# A nanobody against signal peptidase I

The surface we are looking at belongs to signal peptidase I from an Acidimicrobiia bacterium. It combines strands bearing hydrophobic side chains, a short stretch of helix, and loops dotted with prolines and charged residues. Covering it is our binder, a nanobody of 122 residues.

Here is the target: MSRLRLFLTAVSATVVGFLARYVARFEAVDASMAPTIRAGDYLVATRLTGSSSRSVPPSTLVVFPHPTEADMLLVKRVVAVAGDTVGIHGGRLSVNQTALAQPWAQGALAGKGDWKLGKGQMFVLSDNRTVDTADSRTFGPIDTRSGVWRVRFRYWPISRIGAIGD

And here is the starting nanobody: QVQLQESGGGLVQAGGSLRLSCAASGSTDDIVGTGWYRQAPGKEREFVATISTYDTTYYADSVKGRFTISRDNAKNTVYLQMNSLKPEDTAVYYCAVTRYDLIGFLRLKKYWGQGTQVTVSS

In silico complex, binder last:
Amino acid sequence: MSRLRLFLTAVSATVVGFLARYVARFEAVDASMAPTIRAGDYLVATRLTGSSSRSVPPSTLVVFPHPTEADMLLVKRVVAVAGDTVGIHGGRLSVNQTALAQPWAQGALAGKGDWKLGKGQMFVLSDNRTVDTADSRTFGPIDTRSGVWRVRFRYWPISRIGAIGD
Amino acid sequence: QVQLQESGGGLVQAGGSLRLSCAASGSTDDIVGTGWYRQAPGKEREFVATISTYDTTYYADSVKGRFTISRDNAKNTVYLQMNSLKPEDTAVYYCAVTRYDLIGFLRLKKYWGQGTQVTVSS
Repeated sequence: MSRLRLFLTAVSATVVGFLARYVARFEAVDASMAPTIRAGDYLVATRLTGSSSRSVPPSTLVVFPHPTEADMLLVKRVVAVAGDTVGIHGGRLSVNQTALAQPWAQGALAGKGDWKLGKGQMFVLSDNRTVDTADSRTFGPIDTRSGVWRVRFRYWPISRIGAIGD
Repeated sequence: QVQLQESGGGLVQAGGSLRLSCAASGSTDDIVGTGWYRQAPGKEREFVATISTYDTTYYADSVKGRFTISRDNAKNTVYLQMNSLKPEDTAVYYCAVTRYDLIGFLRLKKYWGQGTQVTVSS
């Protein structure tokens, strides 16, 4: 094997190893984010790095481990980040005391509460409110350092290829 | 692969305390959390507590207030401090590490320790 071929092989393996750590494929398995994300959709996601959630745009879709159910990954929409205050009252969502429009949402927003988000925290909600699924109304804010991935793009099924979400 | 070594089990009288340890070695990259589970004879394995790599903790209702999970990052070790033990806490306690599996679709994979016996006498 020539030294050039060995070098190119080593560089290729390094690039693949890097991509495998920061870019991943994800298959959606439930309806909690319908119609935005449907069961059976194949998505590309990128790993969030660092400890700050402030660089995450509002409305970002994230994949993360369920806080208490081992082996379960969830997909949810970020509606608030570190430093924000979240209120849910009378079916209304407010962030920093300002009503937040939710054009992605299906169904009425159930539940009530107030949350103040600390460093690294995100408040996440299901898009599909017509099914009983867990989100931050149930388990509270999540932490970006718990291994969170940002959904970027759907690549399957062909009829629904494209960027997702904001 | 991740290898887990549990220790700290044993026999203790009701009201007593034990501290379980779970030391992880091998491929510890991409760990998202470590948990403790227990299985009493003739019963299904049940969740006890988890801690993330950023110290977010969750507890089963049956142990809340009595058990504390913590970690020492320098030693790759997670602890379960068990206080006010009851005979109902008698079980084999298993440590489990959850990490991302990055081959194929993004998934979580759990690695289990061999278990350590905790026996609480009345």

Every structure and every verdict on binding here is a computed prediction, with nothing measured. Numbering runs sequentially along each chain and follows no antibody scheme.

At the start, the binder's CDR3 loop lays Tyr100, Leu102 and Leu106 against target Trp149. Its CDR2 reaches target Pro67, Thr68 and Arg145, while Asp30 in CDR1 forms salt bridges with target Arg21 and Arg47. Each step makes one or more swaps in the best binder so far, which we call the parent.

## CDR2 and the tip of CDR3

We begin with Ser52 to Phe and Tyr54 to Ser in CDR2, plus Leu102 to Phe and Phe105 to Gly in CDR3. The predicted outcome for binding is an improvement. Where Ser52 had no lasting contact, Phe52 rests against target Pro65, Pro67 and Ser146, and Ser54 hydrogen-bonds to that same serine. Phe102 stays on target Trp149, while Gly105 gives up nearly all the old ring's contacts. Covering prolines with an aromatic ring plausibly helps, but we cannot divide the credit. All four swaps go into the new parent.

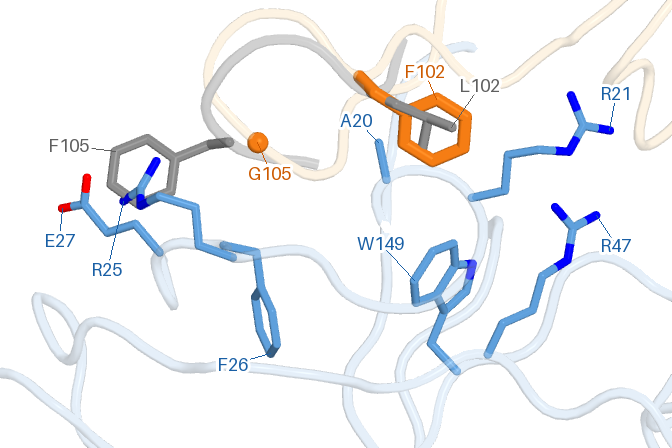
Leu102 to Phe and Phe105 to Gly near target Arg21, Arg25 and Trp149, with old side chains gray, new ones orange and target residues blue. The close-ups each come from a single predicted structure, whose polar contacts are dashed; only those that persist from model to model count as bonds in the text.

With Phe52 to Leu, the modelled grip on the target is about as tight as before. Leucine keeps target Ser146 but loses both prolines, while binder Ser54 and Thr56 find hydrogen bonds to target Asp143. Those may offset the lost packing. The parent keeps Phe52.

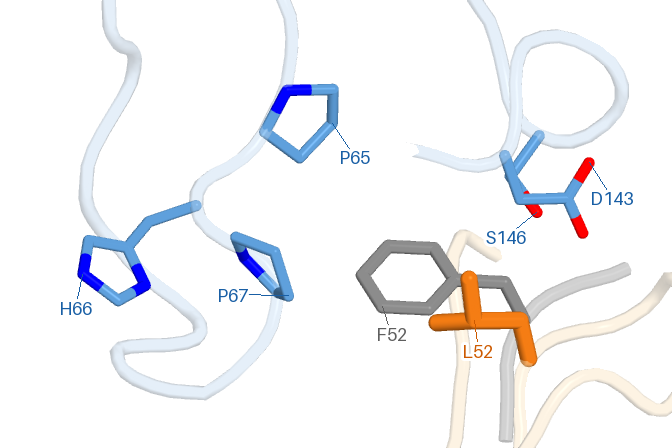
Phe52 to Leu beside target Pro65, Pro67 and Ser146.

In the variant with Thr50 to Asn, Ser54 to Thr, Gly105 to Val and Lys110 to Ile, predicted recognition is roughly equal to the parent's. Asn50 and Thr54 preserve the hydrogen bonds to the target's Pro67 backbone and Ser146. Val105 reaches target Arg25, Glu27 and Tyr42, and Ile110 touches target Ala70 and Asp71, but other contacts come and go. None of these swaps is kept.

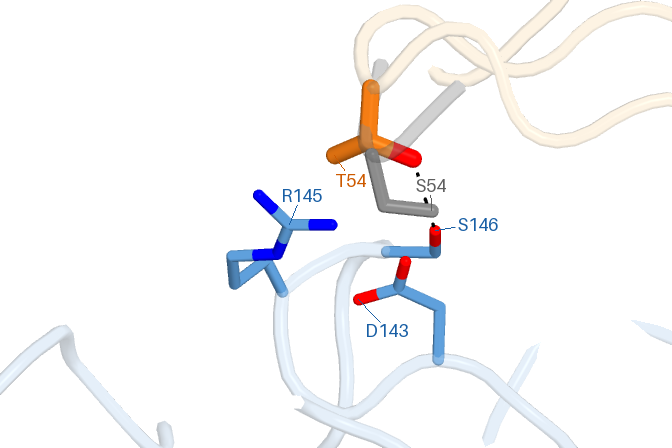
Ser54 to Thr beside target Asp143, Arg145 and Ser146.

The Phe102 to Asp variant is one to drop: it is predicted to bind far worse. The phenyl ring lay against target Trp149, and aspartate finds no stable partner, even with target Arg21 in the neighbourhood. A small charged group is costly to pull out of water, and probably a poor cover for tryptophan.

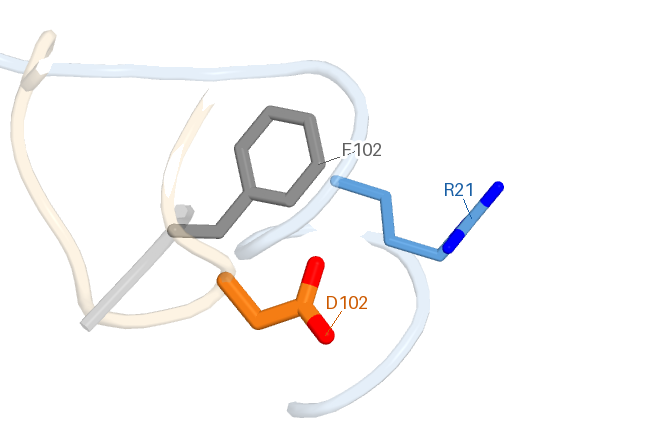
Phe102 to Asp near target Arg21, with the old binder laid onto the new pose.

## The target's strands and neighbouring loops

Next we evaluate Ser54 to Thr, Tyr58 to Phe, Leu106 to Ile and Leu108 to Gln, which together badly hurt predicted binding. The variant cannot be placed reliably, so we have only the parent's contacts to go on. There, binder Tyr58 hydrogen-bonds to the backbone of target Pro141, and both leucines lie against target Leu73. Removing the hydroxyl or putting polar glutamine on that greasy patch could be costly, but no swap is isolated. The parent stands.

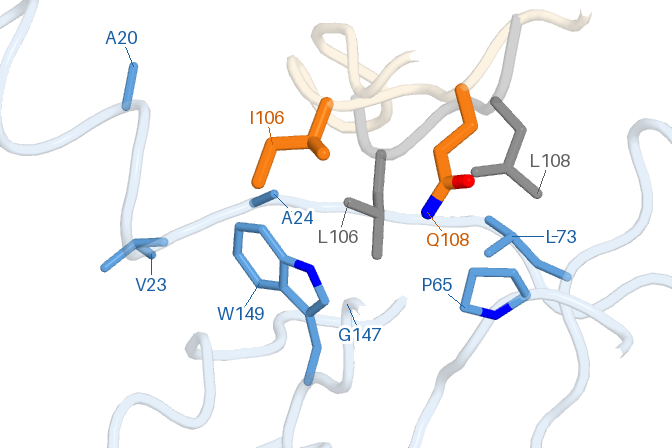
Leu106 to Ile and Leu108 to Gln near target Pro65, Leu73 and Trp149, with the variant laid onto the earlier design's pose.

Checked in silico, Gly105 to Leu looks like a wash. Glycine only grazes target Arg25, whereas leucine settles against target Arg25, Phe26 and Tyr42. However, binder Gly104 loses its backbone hydrogen bond to that arginine. The added packing brings no net gain, and glycine stays.

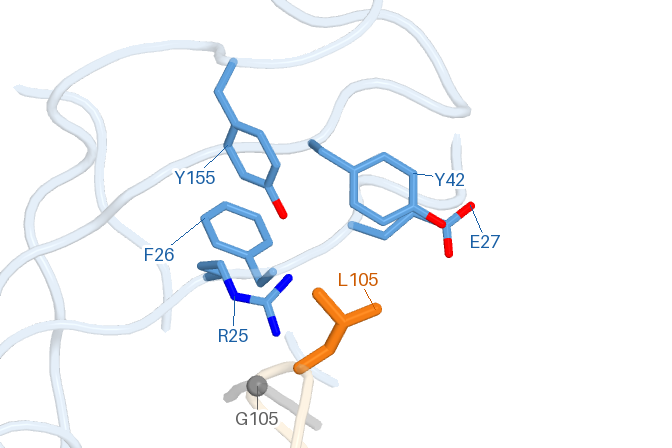
Gly105 to Leu beside target Arg25, Phe26 and Tyr42.

Now the swaps are Ser54 to Tyr, Phe102 to Leu, Gly104 to Phe and Gly105 to Phe. The computed outcome is a decline in binding. Phe104 reaches target Val16, Leu19 and Ala20, Phe105 meets target Arg25 and Phe26, and Leu102 holds on to target Trp149. Tyr54, though, lacks serine's hydrogen bond to target Ser146. That loss, or replacing two flexible glycines, might outweigh the new contacts. We keep the parent.

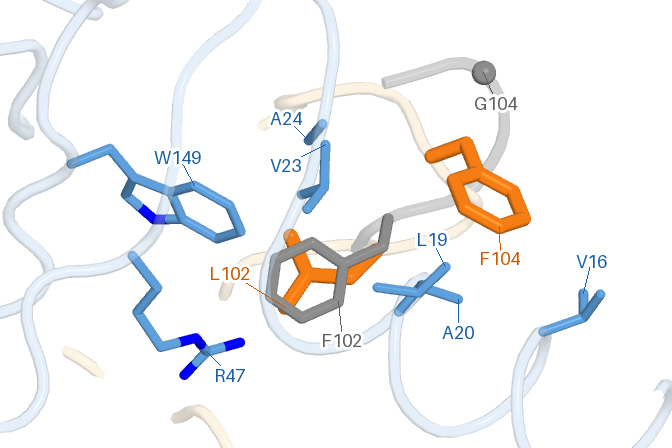
Gly104 to Phe and Phe102 to Leu near target Val16, Leu19, Ala20 and Trp149, with the old binder laid onto the new pose.

The Phe52 to Tyr variant's predicted grip is looser than before. Tyrosine gains hydrogen bonds to the target backbone at His66 and Pro67, but leaves target Pro65, and binder Ser54 switches its bond from target Ser146 to Asp143. Leucine caused similar losses without penalty, so the cost may lie in accommodating the hydroxyl itself. Phe52 remains.

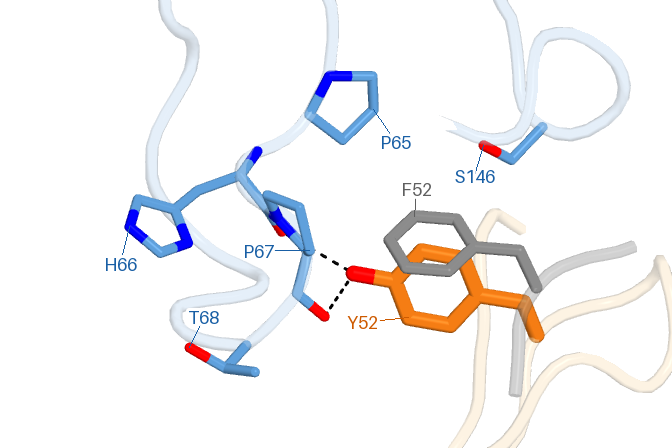
Phe52 to Tyr beside target Pro65, His66 and Pro67.

When Phe52 to Tyr joins Tyr58 to Glu, Gly105 to Tyr and Leu108 to Phe, modelled recognition is far poorer than the parent's. No trustworthy arrangement emerges to explain why. Tyr52 is already unfavorable alone. Glu58 also removes a ring that lay on target Pro67 and Phe139, and Phe108 may crowd the site by target Leu73. We discard the set.

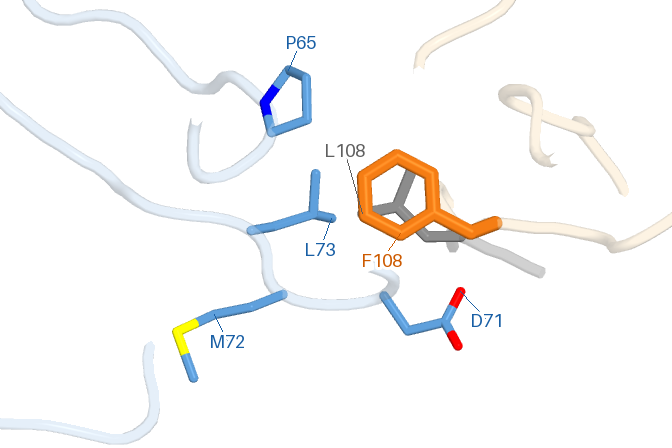
Leu108 to Phe beside target Pro65, Asp71, Met72 and Leu73.

Leu106 to Ile on its own brings no predicted gain or loss. Isoleucine retains target Ala24, Leu73 and Trp149, trades target Val63 for Phe26, and preserves the backbone pairing with target Arg25. The parent keeps leucine, but either shape seems to fit. For the earlier set containing this swap, suspicion shifts toward binder positions 58 and 108, or the combination.

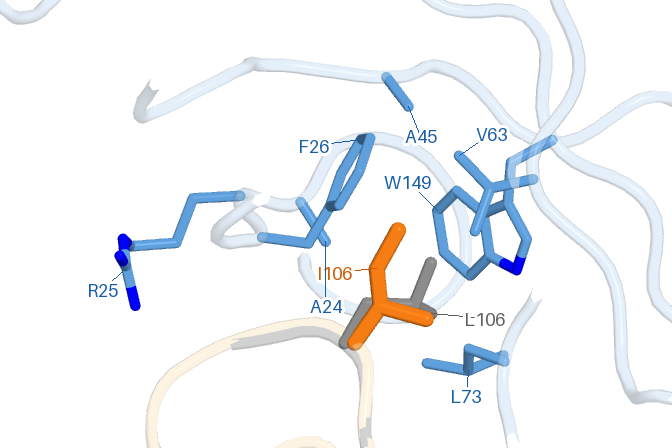
Leu106 to Ile among target Ala24, Phe26, Leu73 and Trp149.

## Around the target's His66 to Asp71 loop

We now evaluate Thr98 to Lys in CDR3, which helps predicted binding. Threonine made no persistent contact, but the longer lysine hydrogen-bonds to the target backbone at His66 and Glu69. Backbone carbonyls are good partners for its ammonium group, and this acidic loop probably welcomes the positive charge. Lys98 joins the parent.

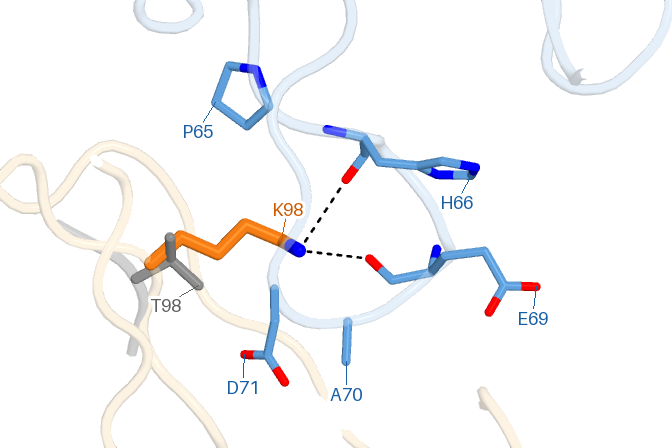
Thr98 to Lys beside target His66, Glu69 and Ala70.

In the model, Tyr100 to Phe looks like an even trade. The ring still sits against target Pro65, Gly147 and Trp149, exchanging target Leu73 for Arg47. The hydrogen bond to the target's Gly147 backbone disappears, which suggests that the hydroxyl adds little on balance. Tyr100 stays.

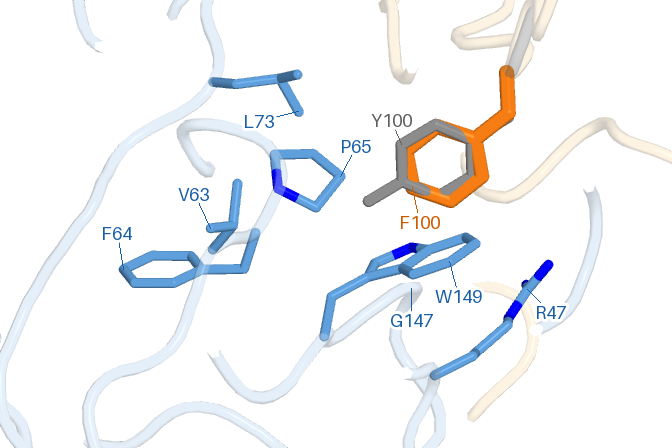
Tyr100 to Phe among target Pro65, Gly147 and Trp149.

The next swap is Tyr58 to Trp, in CDR2, and the predicted outcome is a decline. Tyrosine touches target Pro67 and Phe139 and bonds to the backbone of target Pro141; tryptophan keeps only Pro67. Tyrosine's shape and hydroxyl appear suited to bridging these two parts of the target, and we retain it.

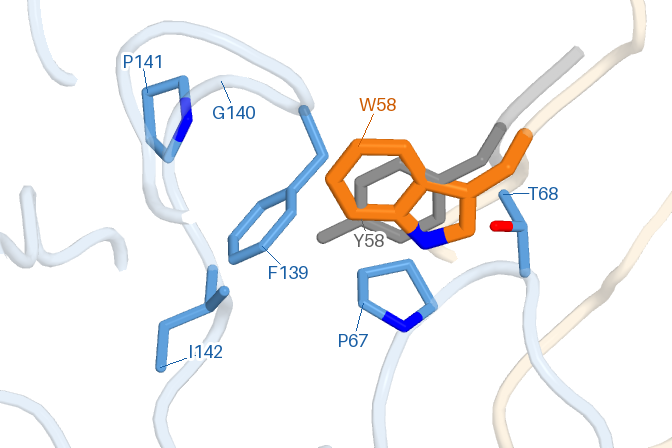
Tyr58 to Trp beside target Pro67, Phe139 and Pro141.

## Along CDR3

With Gly104 to Leu, the computed grip is neither tighter nor looser. Both residues hydrogen-bond to target Arg25 through their backbone, and the added side chain finds nothing on the target to touch. The parent is unchanged.

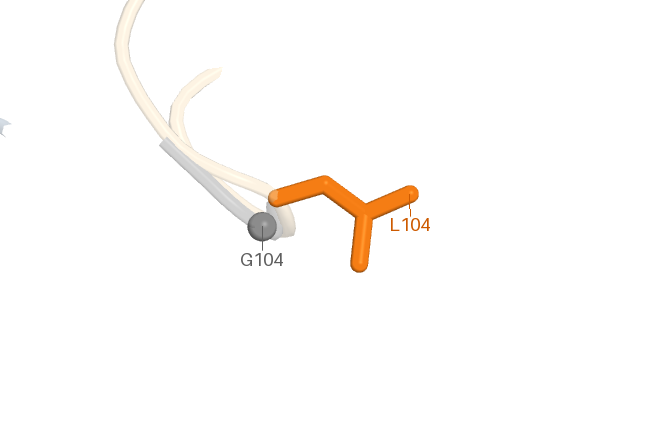
Gly104 to Leu, with no target residue close enough to be drawn.

In the Leu108 to Ile variant, expected recognition about matches the parent's. Both side chains lie against target Pro65, Asp71 and Leu73, so this patch seems to accept either branching pattern in a hydrophobic residue of this size. Leu108 stays.

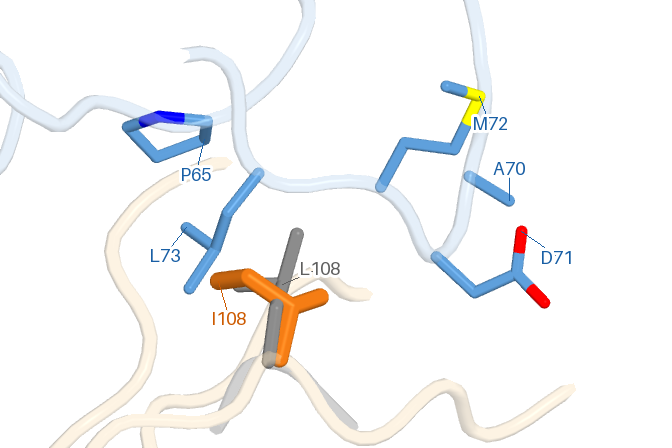
Leu108 to Ile beside target Pro65, Asp71 and Leu73.

The Lys110 to Ala variant is a keeper, predicted to bind better. Lysine touched target Ala70 and Asp71 without forming a salt bridge. Alanine keeps only Ala70, which binder Lys98 now touches too. Trimming the side chain may give Lys98 room or relieve repulsion between the lysines, though the contacts do not settle it. Isoleucine also removed this charge, with no gain, but among other swaps and before Lys98 arrived. Ala110 enters the parent.

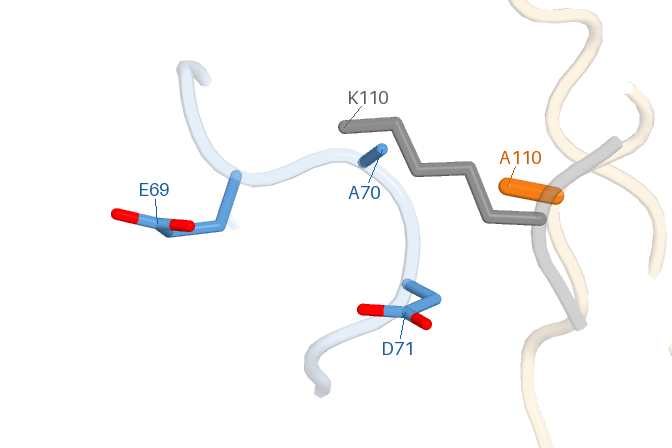
Lys110 to Ala beside target Glu69, Ala70 and Asp71.

Checked computationally, Phe102 to Leu looks like a draw. Leucine loses target Ala20 but keeps target Arg21 and Trp149, and binder Asp30 regains its salt bridge with target Arg47. Set beside the aspartate result, this suggests that position 102 needs hydrophobic bulk, with the ring optional. Phe102 is retained.

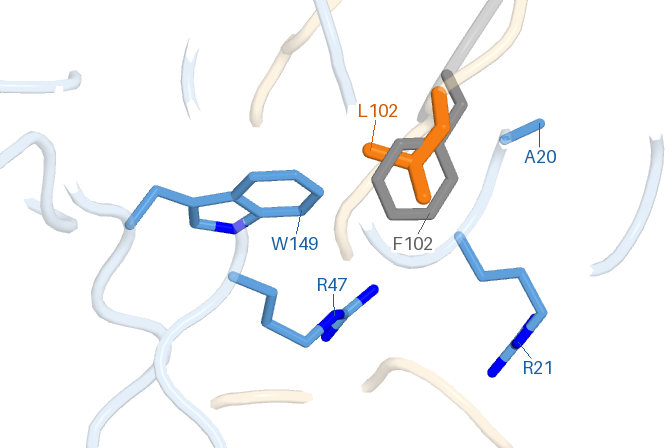
Phe102 to Leu beside target Ala20, Arg21 and Trp149.

## The whole interface

The best design carries Ser52 to Phe, Tyr54 to Ser, Thr98 to Lys, Leu102 to Phe, Phe105 to Gly and Lys110 to Ala. It is predicted to bind far better than the start, and its interface is modelled with confidence.

Here is its sequence: QVQLQESGGGLVQAGGSLRLSCAASGSTDDIVGTGWYRQAPGKEREFVATIFTSDTTYYADSVKGRFTISRDNAKNTVYLQMNSLKPEDTAVYYCAVKRYDFIGGLRLKAYWGQGTQVTVSS

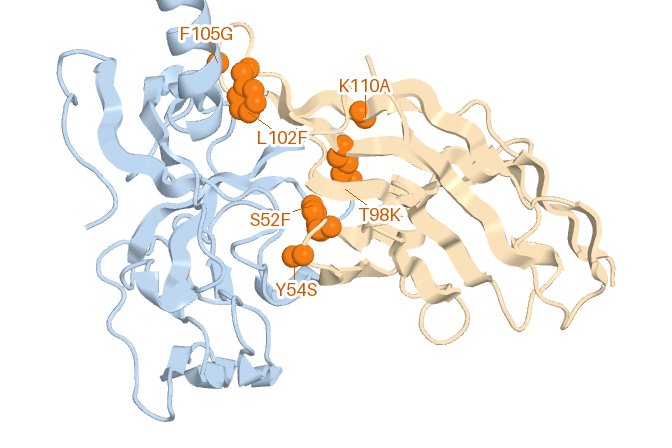
The whole final complex, with the target pale blue, the binder pale orange and side chains that differ from the start as orange spheres.

So what does this target want? The predictions favor hydrophobic CDR3 side chains over target Trp149, Leu73 and Pro65: Tyr or Phe at binder position 100, Phe or Leu at 102, and Leu or Ile at 106 and 108. Binder positions 104 and 106 hold target Arg25 through their backbones, and extra bulk at 104 or 105 earns no predicted benefit.

Against the target's loops, the predictions favor a binder with Phe or Leu at 52, Tyr at 58, Lys at 98 and a small Ala at 110. A small hydroxyl-bearing residue at 54 also looks suitable, though it is never tested alone. They argue against Asp at 102, Tyr at 52 and Trp at 58. Less certainly, since these swaps come only in groups, they also warn against Phe or Glu at 58 and Gln or Phe at 108.